# Substitutions in a minibinder against a phage gp6-like head-tail connector protein

The target is a phage gp6-like head-tail connector protein.

Target sequence: MTLEELKLAMRIDHNFDDGFIQRLKDTAEDYIKDAVTLSPNRDAFFQNNPKFDTAVMFLVGAWYEQRVSSMDKALQEIPFGVTNFIQQFRGAYTDGI

Starting minibinder sequence: SKSEELKKAIEKYKKKLQDAGDKYVDTLTAILKVQRETKDEKELKKLSKKLSKEWAEHEKLSKKVSKLRKELKKSQ

Structure prediction before any mutation:
């Protein structure tokens, strides 16, 4: 998923905050991957993966749009859709050997 | 000129906006690490309070840049 695809999903029509949004994207990707596996070979599993892209969009959306000011509760409860995707990835994951 | 002053202000506040975003993501990353590794509630409360302040600063700077960009458009 590209930064521009993420921005479109979030309805962001400017570029002056792209550095921040890119860092949120990278953090969300690492969070989901770390929750599934710490294998050094994991990146291939997530490449060209629409479910992974959707999970990243949900997580960045939760951090960016409305849940930051209630972070005590939001961080205790990962969005249910993201948790469901993580469980599916854990069940499907292989190192690809 | 007014236009050039606005362009300089925009670049100044965009840099501040980037710095504020970096601080927010650093704190968010620390929260995620504590949540996964130790679940230390005292540390999570400390970091969560810091995160709320960093978000507020980021939002303030974002609004400032947006306002300056609108003013620049009017000056052209």
């Amino acid at each position: 998923m590209t930064l521009e695809e993420l921005k479109l999903a979030m309805r962001i029509d400017h570029n002056f905050d792209d550095g921040f949004i890119q860092r949120l994207k990278d953090t969300a990707e690492d969070y989901i991957k770390d929750a599934v596996t710490l294998s050094p070979n994991r990146d291939a599993f997530f490449q060209n993966n629409p479910k992974f892209d959707t999970a990243v969009m949900f997580l960045v959306g939760a951090w960016y749009e409305q849940r930051v000011s209630s972070m005590d509760k939001a961080l205790q409860e990962i969005p249910f859709g993201v948790t469901n995707f993580i469980q599916q990835f854990r069940g499907a994951y292989t190192d690809g050997i | 000129s007014k236009s050039e002053e606005l362009k300089k202000a925009i670049e100044k506040y965009k840099k501040k906006l980037q710095d504020a975003g970096d601080k927010y993501v650093d704190t968010l990353t620390a929260i995620l690490k504590v949540q996964r590794e130790t679940k230390d509630e005292k540390e999570l409360k400390k970091l969560s309070k810091k995160l709320s302040k960093e978000w507020a600063e980021h939002e303030k700077l974002s609004k400032k840049v947006s306002k300056l960009r609108k003013e620049l458009k009017k000056s052209q």

All structures and binding outcomes described here come from computational prediction, and none is an experimental measurement.

## Candidate 1

The combination of L28F, S52E and S66A is predicted to bind worse than the starting design. In the binder's first helix, F28 keeps the leucine's contact with target W63 and also reaches target L75. In the second helix, E52 loses the serine's faint contact with target S69, while A66 still lies against target F16. Elsewhere, binder E59 gains a salt bridge to target R67 and binder V25 leaves target L24. The bulkier ring may disturb neighboring packing, but its effect is not isolated. The starting design remains the parent sequence.

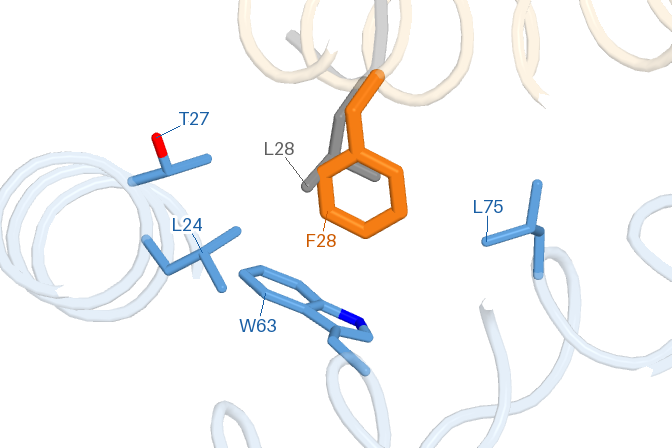
L28F beside target L24, T27, W63 and L75, with the old side chain in gray, the new one in orange and target residues in blue. Each close-up shows one of several predicted models, with close polar atoms joined by dashes; the text counts only contacts that most of the models share.

## Candidate 2

Together, D26Y, L28Y and H58K are expected to reduce affinity sharply. In the parent sequence, binder D26 forms a salt bridge with target R23, L28 rests against target W63, and H58 hydrogen-bonds to target D17 while touching F20. The candidate has no reliably modelled binding position, so its new contacts are unknown. Altering all these sites at once plausibly removes too much support, and the substitutions are discarded.

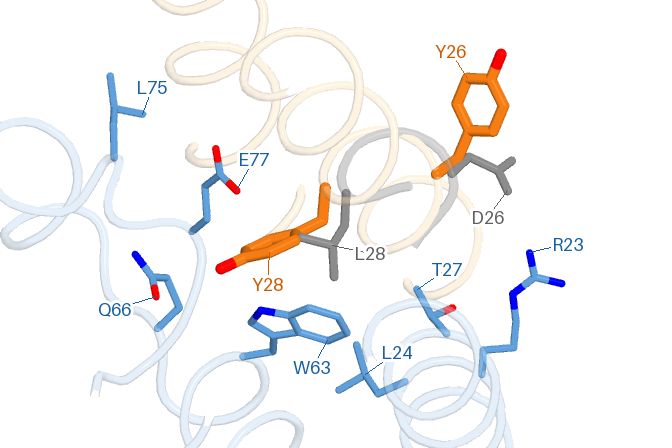
L28Y and D26Y, shown with target residues including R23, L24, T27 and W63.

## Candidate 3

W55H is expected to enhance affinity. The tryptophan, in the binder's second helix, lies against target F20, Y64 and V68. Histidine instead hydrogen-bonds to the backbone of target Y64 and to Q66, against which it also rests. Binder Q18 loses its contact with target G19. The likely explanation is that a smaller ring, whose nitrogens can donate and accept hydrogen bonds, suits this polar helix-to-loop junction better than a large hydrophobic one. This candidate becomes the parent sequence.

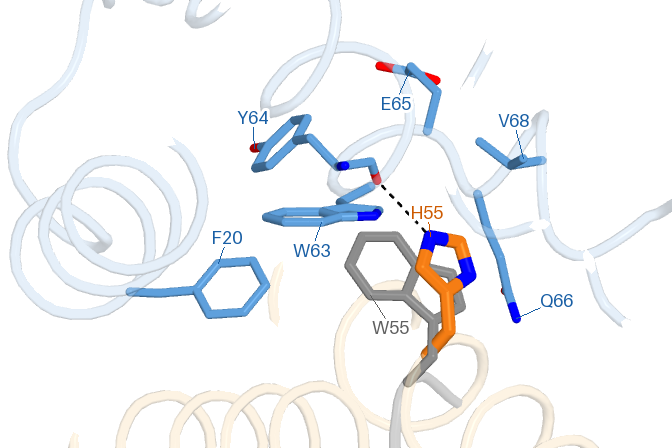
W55H among target F20, W63, Y64, E65, Q66 and V68.

## Candidate 4

L28F, S48P and S52P bring a large predicted loss. Binder F28 touches target T27 as well as W63. Position 48 has no persistent target contact before or after, but P52 removes a hydrogen bond that S52 makes to target Q66 in the current parent sequence. Binder Y24 and H55 also lose their hydrogen bonds to the target backbone, despite new contacts from binder R36 and H55 to target D34 and R67, respectively. Proline lacks the amide hydrogen that helical bonding requires, so distortion of the second helix is a plausible cause. None of these substitutions is kept.

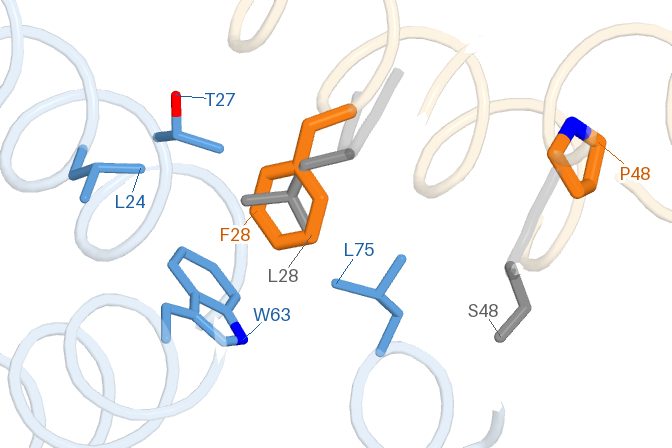
L28F and S48P, with target L24, T27, W63 and L75.

## Candidate 5

L51K leaves predicted binding essentially unchanged. The leucine, in the binder's second helix, only grazes target Q66 and E77, and the lysine only grazes Q66. Little hydrophobic contact is given up and no charge pair forms, which is consistent with the neutral result. The parent sequence retains L51.

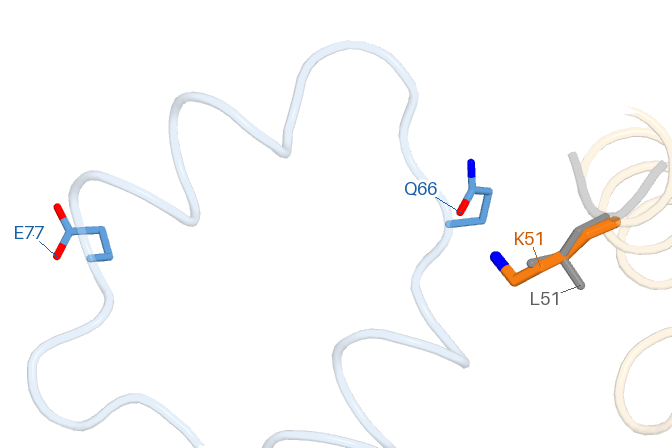
L51K near target Q66 and E77.

## Candidate 6

K14L, Y24F and L32F, all in the binder's first helix, are jointly expected to hurt binding. L14 touches target F16 as the lysine does, and F32 adds target T27 to the leucine's contacts with Y31 and W63. F24 stays against target F20 and L24 but, lacking the tyrosine hydroxyl, cannot hydrogen-bond to the backbone of target W63. The bond from binder H55 to the target Y64 backbone also disappears, as does the contact of binder L17 with target D17. The added hydrophobic surface apparently fails to offset these losses, and the candidate is set aside.

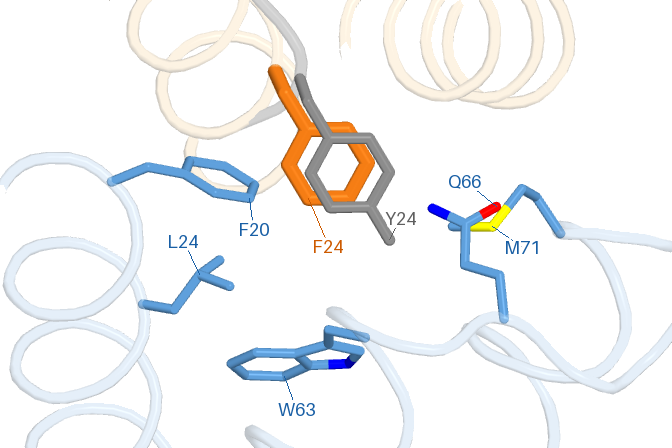
Y24F with target F20, L24, W63, Q66 and M71.

## Candidate 7

With T29Q, L51K and E59R, the binder is predicted to bind better. In the first helix, T29 scarcely reaches target T27, whereas the longer Q29 hydrogen-bonds to it. In the second, K51 turns a marginal leucine contact into a salt bridge with target E77. R59 pairs with target E65, where the original glutamate has no lasting partner. Binder Y24 loses contact with target L24.

Long polar side chains that complement the target's hydroxyl and acidic groups probably explain the gain. L51K alone is neutral in candidate 5, so any contribution it makes appears to depend on the other substitutions. All three are carried into the new parent sequence.

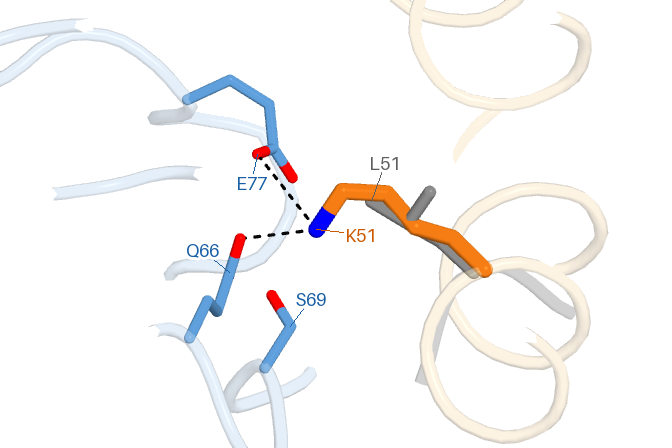
L51K alongside target Q66, S69 and E77.

## Candidate 8

D26N is expected neither to enhance nor to reduce affinity appreciably. The salt bridge from the binder's first helix to target R23 becomes a hydrogen bond with the same residue. Asparagine closely matches aspartate in size, suggesting that a short polar partner suffices here without a negative charge. The parent sequence keeps D26.

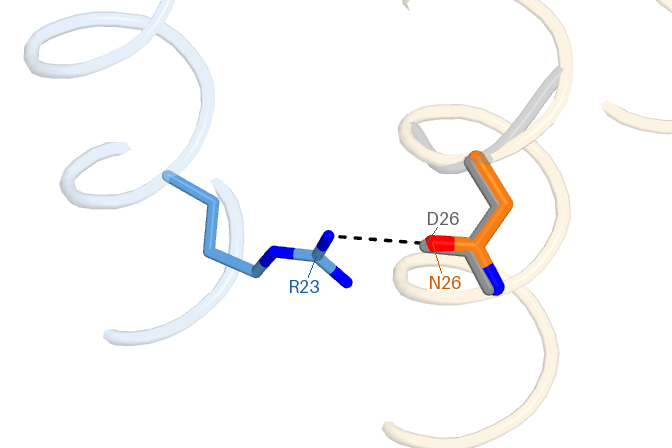
D26N next to target R23.

## Candidate 9

The set G21D, D26E and R69Q gives a predicted loss. Binder D21 makes fuller contact with target F20 than glycine does, but places a negative charge close to target D17. E26 keeps the aspartate's charge yet no longer engages target R23, and Q69 only brushes target F16, against which the arginine rests. Hydrogen bonds from binder D22 to target R23 and from binder H58 to target D17 are lost, along with the contact of binder V25 with target L24. Charge repulsion and a poorly placed longer acid may both contribute. The parent sequence is unchanged.

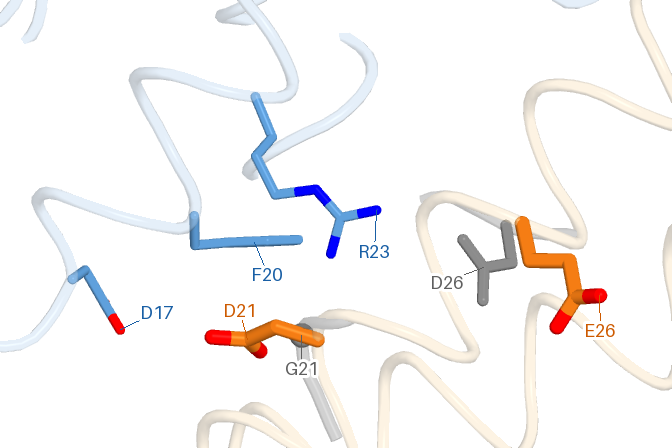
G21D and D26E with target D17, F20 and R23.

## Candidate 10

L28D, Q29H and H55W are predicted to make binding much worse. They replace the binder residues that lie against target W63, hydrogen-bond to target T27 and hydrogen-bond to the target Y64 backbone, respectively. No trustworthy arrangement of the complex emerges. H55W reverses the favorable substitution of candidate 3, and a charged aspartate is probably a poor neighbor for the W63 ring, although their effects cannot be separated. The candidate is dropped.

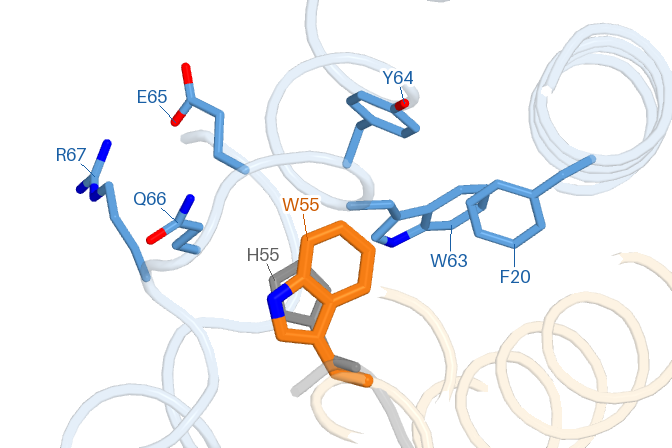
H55W with target F20, W63, Y64, E65, Q66 and R67.

## Candidate 11

S48N makes no clear difference to predicted affinity. In the binder's second helix, the serine skims target S69 and A74, and the asparagine skims L75 and E77 instead. Binder K14 settles against target F16, while binder E41 leaves target L75. Trading one marginal set of contacts for another seems to matter little, and S48 is retained.

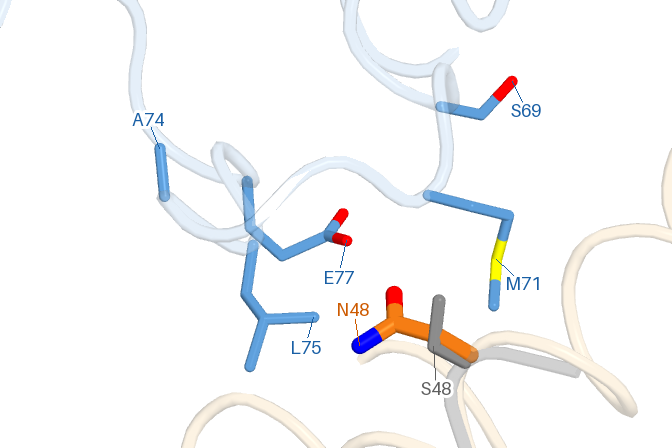
S48N near target S69, M71, A74, L75 and E77.

## Candidate 12

For E41M, predicted binding is about the same as for the parent sequence. Both side chains touch target L75 from the beginning of the binder's second helix. The aliphatic portion of glutamate may already supply what this contact requires, leaving little for methionine to add. The substitution is not adopted.

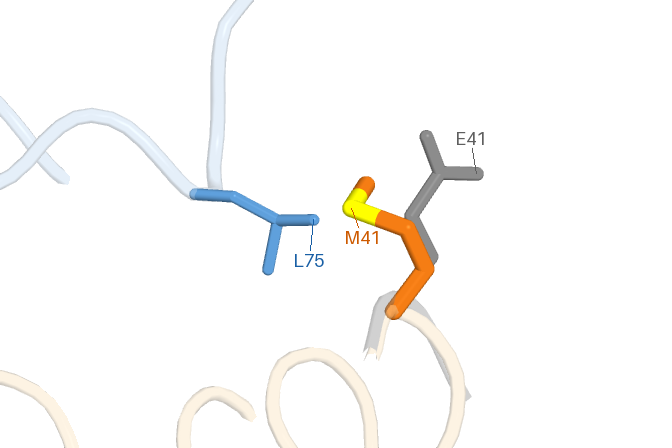
E41M beside target L75.

## Candidate 13

R69F, K74A and S75N together are expected neither to help nor to hurt. Binder F69 lies against target F16, as the arginine does, so either a long side chain or an aromatic ring appears able to cover it. Binder positions 74 and 75, near the C-terminus, have no stable target contact in either form. The parent sequence stays in place.

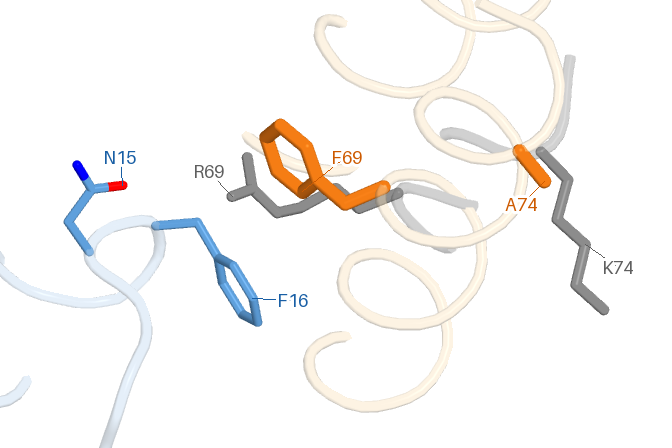
R69F and K74A, with target N15 and F16.

## Candidate 14

Combining L17Q, D26Y and K51Q is expected to reduce affinity substantially. Binder Q17 exchanges the leucine's packing against target F16 and D17 for hydrogen bonds to the F16 backbone and to D17. Y26 loses the salt bridge to target R23, and Q51 loses that to target E77, only grazing S69. As in candidate 9, binder D22 loses its backbone hydrogen bond to target R23 and binder V25 leaves target L24. Binder Q35 shifts its hydrogen bond from the backbone of target L75 to that of Q76. The new polar contacts apparently cannot replace the lost packing and charge pairs, and nothing is carried forward.

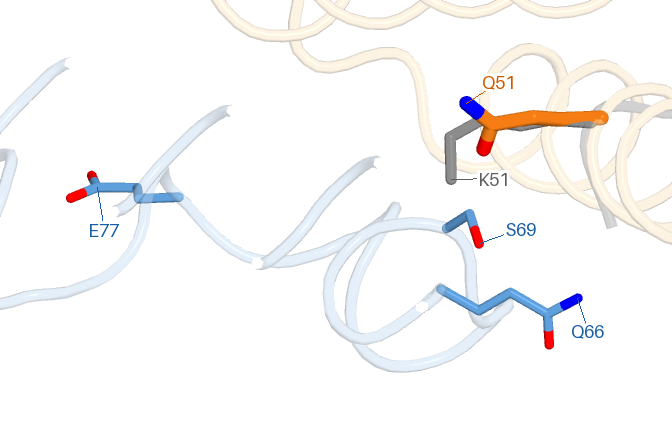
K51Q with target Q66, S69 and E77.

## Candidate 15

K14R yields neither a predicted gain nor a predicted loss. In the binder's first helix, arginine lies more fully against target F16 than the lysine, which now only grazes it. Binder Y24 also gains packing against target W63. These added contacts do not translate into a different outcome, and K14 remains.

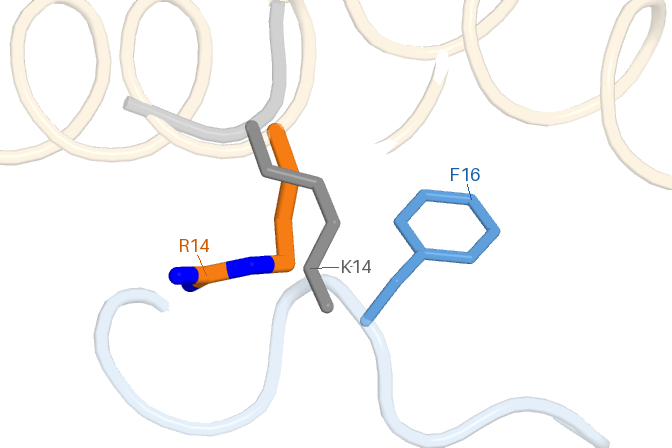
K14R beside target F16.

## Candidate 16

With L44V, the expected affinity hardly changes. The shorter valine, in the binder's second helix, gives up the leucine's contact with target L75, and binder E41 loses its contact with the same residue. This suggests that packing here contributes little. The parent sequence keeps L44.

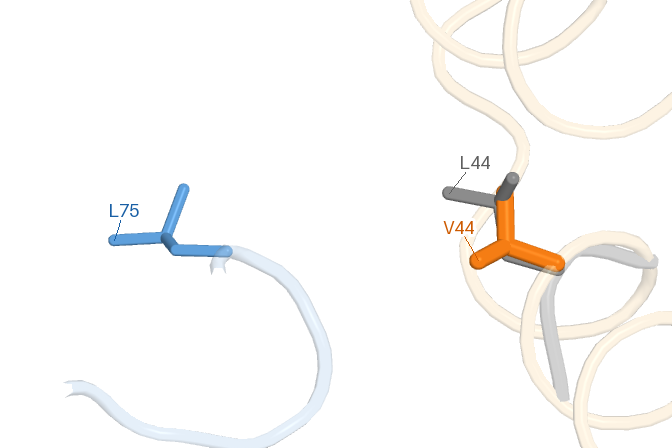
L44V near target L75.

## Candidate 17

The candidate carrying Q35K, L44I and K49I is predicted to bind about as well as the parent sequence. Binder K35 preserves the glutamine's hydrogen bond to the target L75 backbone, as both side chains are long donors. I44 and I49 lose their predecessors' contacts with target L75 and M71, respectively, and binder E41 again leaves L75. These contacts with the target loop thus seem dispensable. The substitutions are not retained.

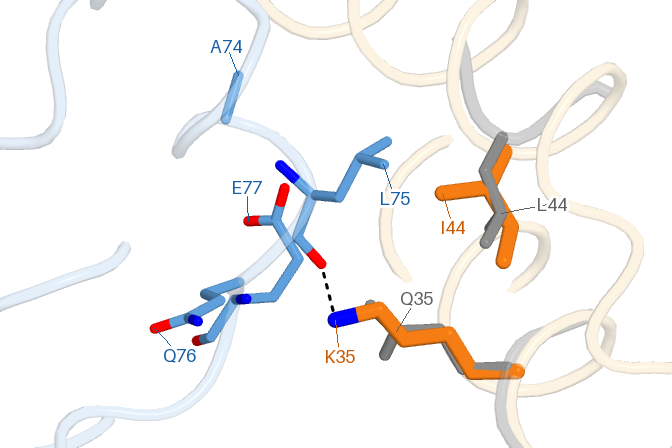
Q35K and L44I with target A74, L75, Q76 and E77.

## Candidate 18

L44W is expected to leave affinity much as it is. The larger side chain touches target A74 as well as L75, while binder Q35 loses its hydrogen bond to the L75 backbone. The two effects may cancel, but the similar results with valine and isoleucine suggest that binder position 44 is simply tolerant. Leucine is kept.

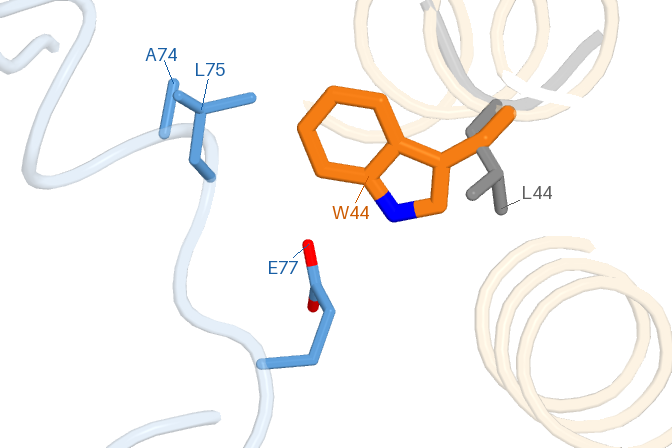
L44W against target A74, L75 and E77.

## Candidate 19

L28H, Q35E and V65Q result in a large predicted loss. The binder is modelled in a different position on the target. H28 leaves target W63 to touch and hydrogen-bond with target D30, and Q65 contacts target E77 in place of the valine's partner, F16. E35, which cannot ordinarily donate the glutamine's hydrogen bond to the target L75 backbone, has no consistent contact. Weakening widely separated anchors probably allows the rearrangement, and the candidate is not kept.

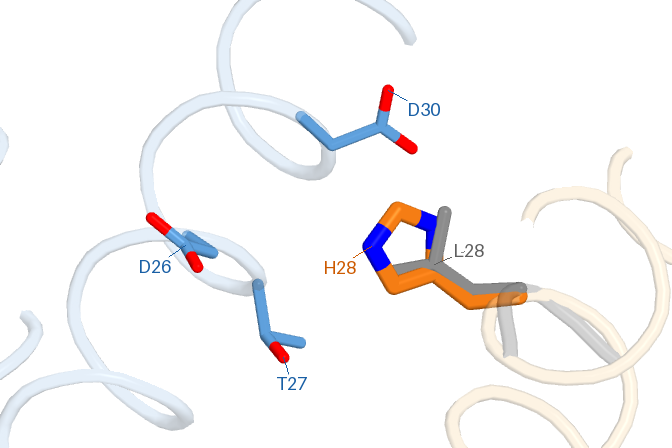
L28H with target D26, T27 and D30, the previous binder being superimposed on the new pose.

## Final design

The best design is candidate 7, which carries T29Q, L51K, W55H and E59R relative to the start. It is predicted to bind far better than the starting design, and its interface is modelled with confidence.

Final sequence: SKSEELKKAIEKYKKKLQDAGDKYVDTLQAILKVQRETKDEKELKKLSKKKSKEHAEHRKLSKKVSKLRKELKKSQ

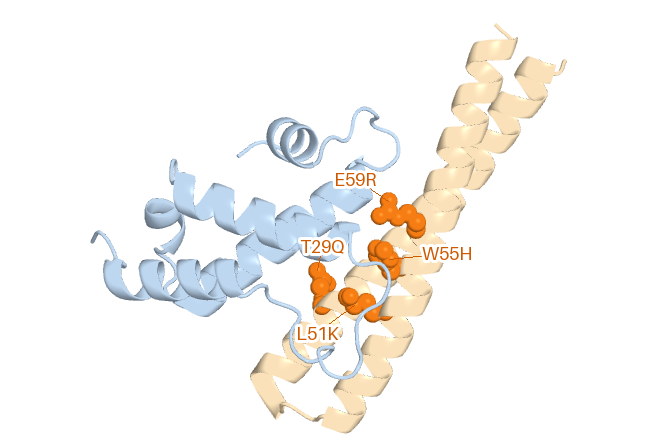
The final complex, with the target in pale blue, the binder in pale orange and side chains that differ from the start as orange spheres.

## What the predictions favor for this target

The predictions favor a hydrophobic core bordered by well-placed polar groups. In the binder's first helix, Y24, V25, L28 and L32 cover target F20, L24, Y31 and W63, with the Y24 hydroxyl bonding to the W63 backbone. Leucine is the best-supported choice at binder position 28: every candidate that replaces it is predicted to bind worse, although each also carries other substitutions. Binder L17, V65, S66 and R69 surround target F16.

Around this core, the clearest single preference is histidine over tryptophan at binder position 55, facing target Y64 and Q66. Binder Q29, K51 and R59 are favored as a group, supplying a hydrogen bond to target T27 and positive charges for target E77 and E65. Target R23 pairs with binder D22 and a short aspartate or asparagine at position 26, and target D17 with binder H58.

Binder positions 14, 41, 44 and 48 tolerate the single substitutions tried, with no predicted gain. Judging from combined substitutions, the changes to avoid are prolines within the second helix, an acid near target D17, longer or bulkier residues at binder position 26, removal of the Y24 hydroxyl, and polar replacements for the binder residues that cover target F16 and W63.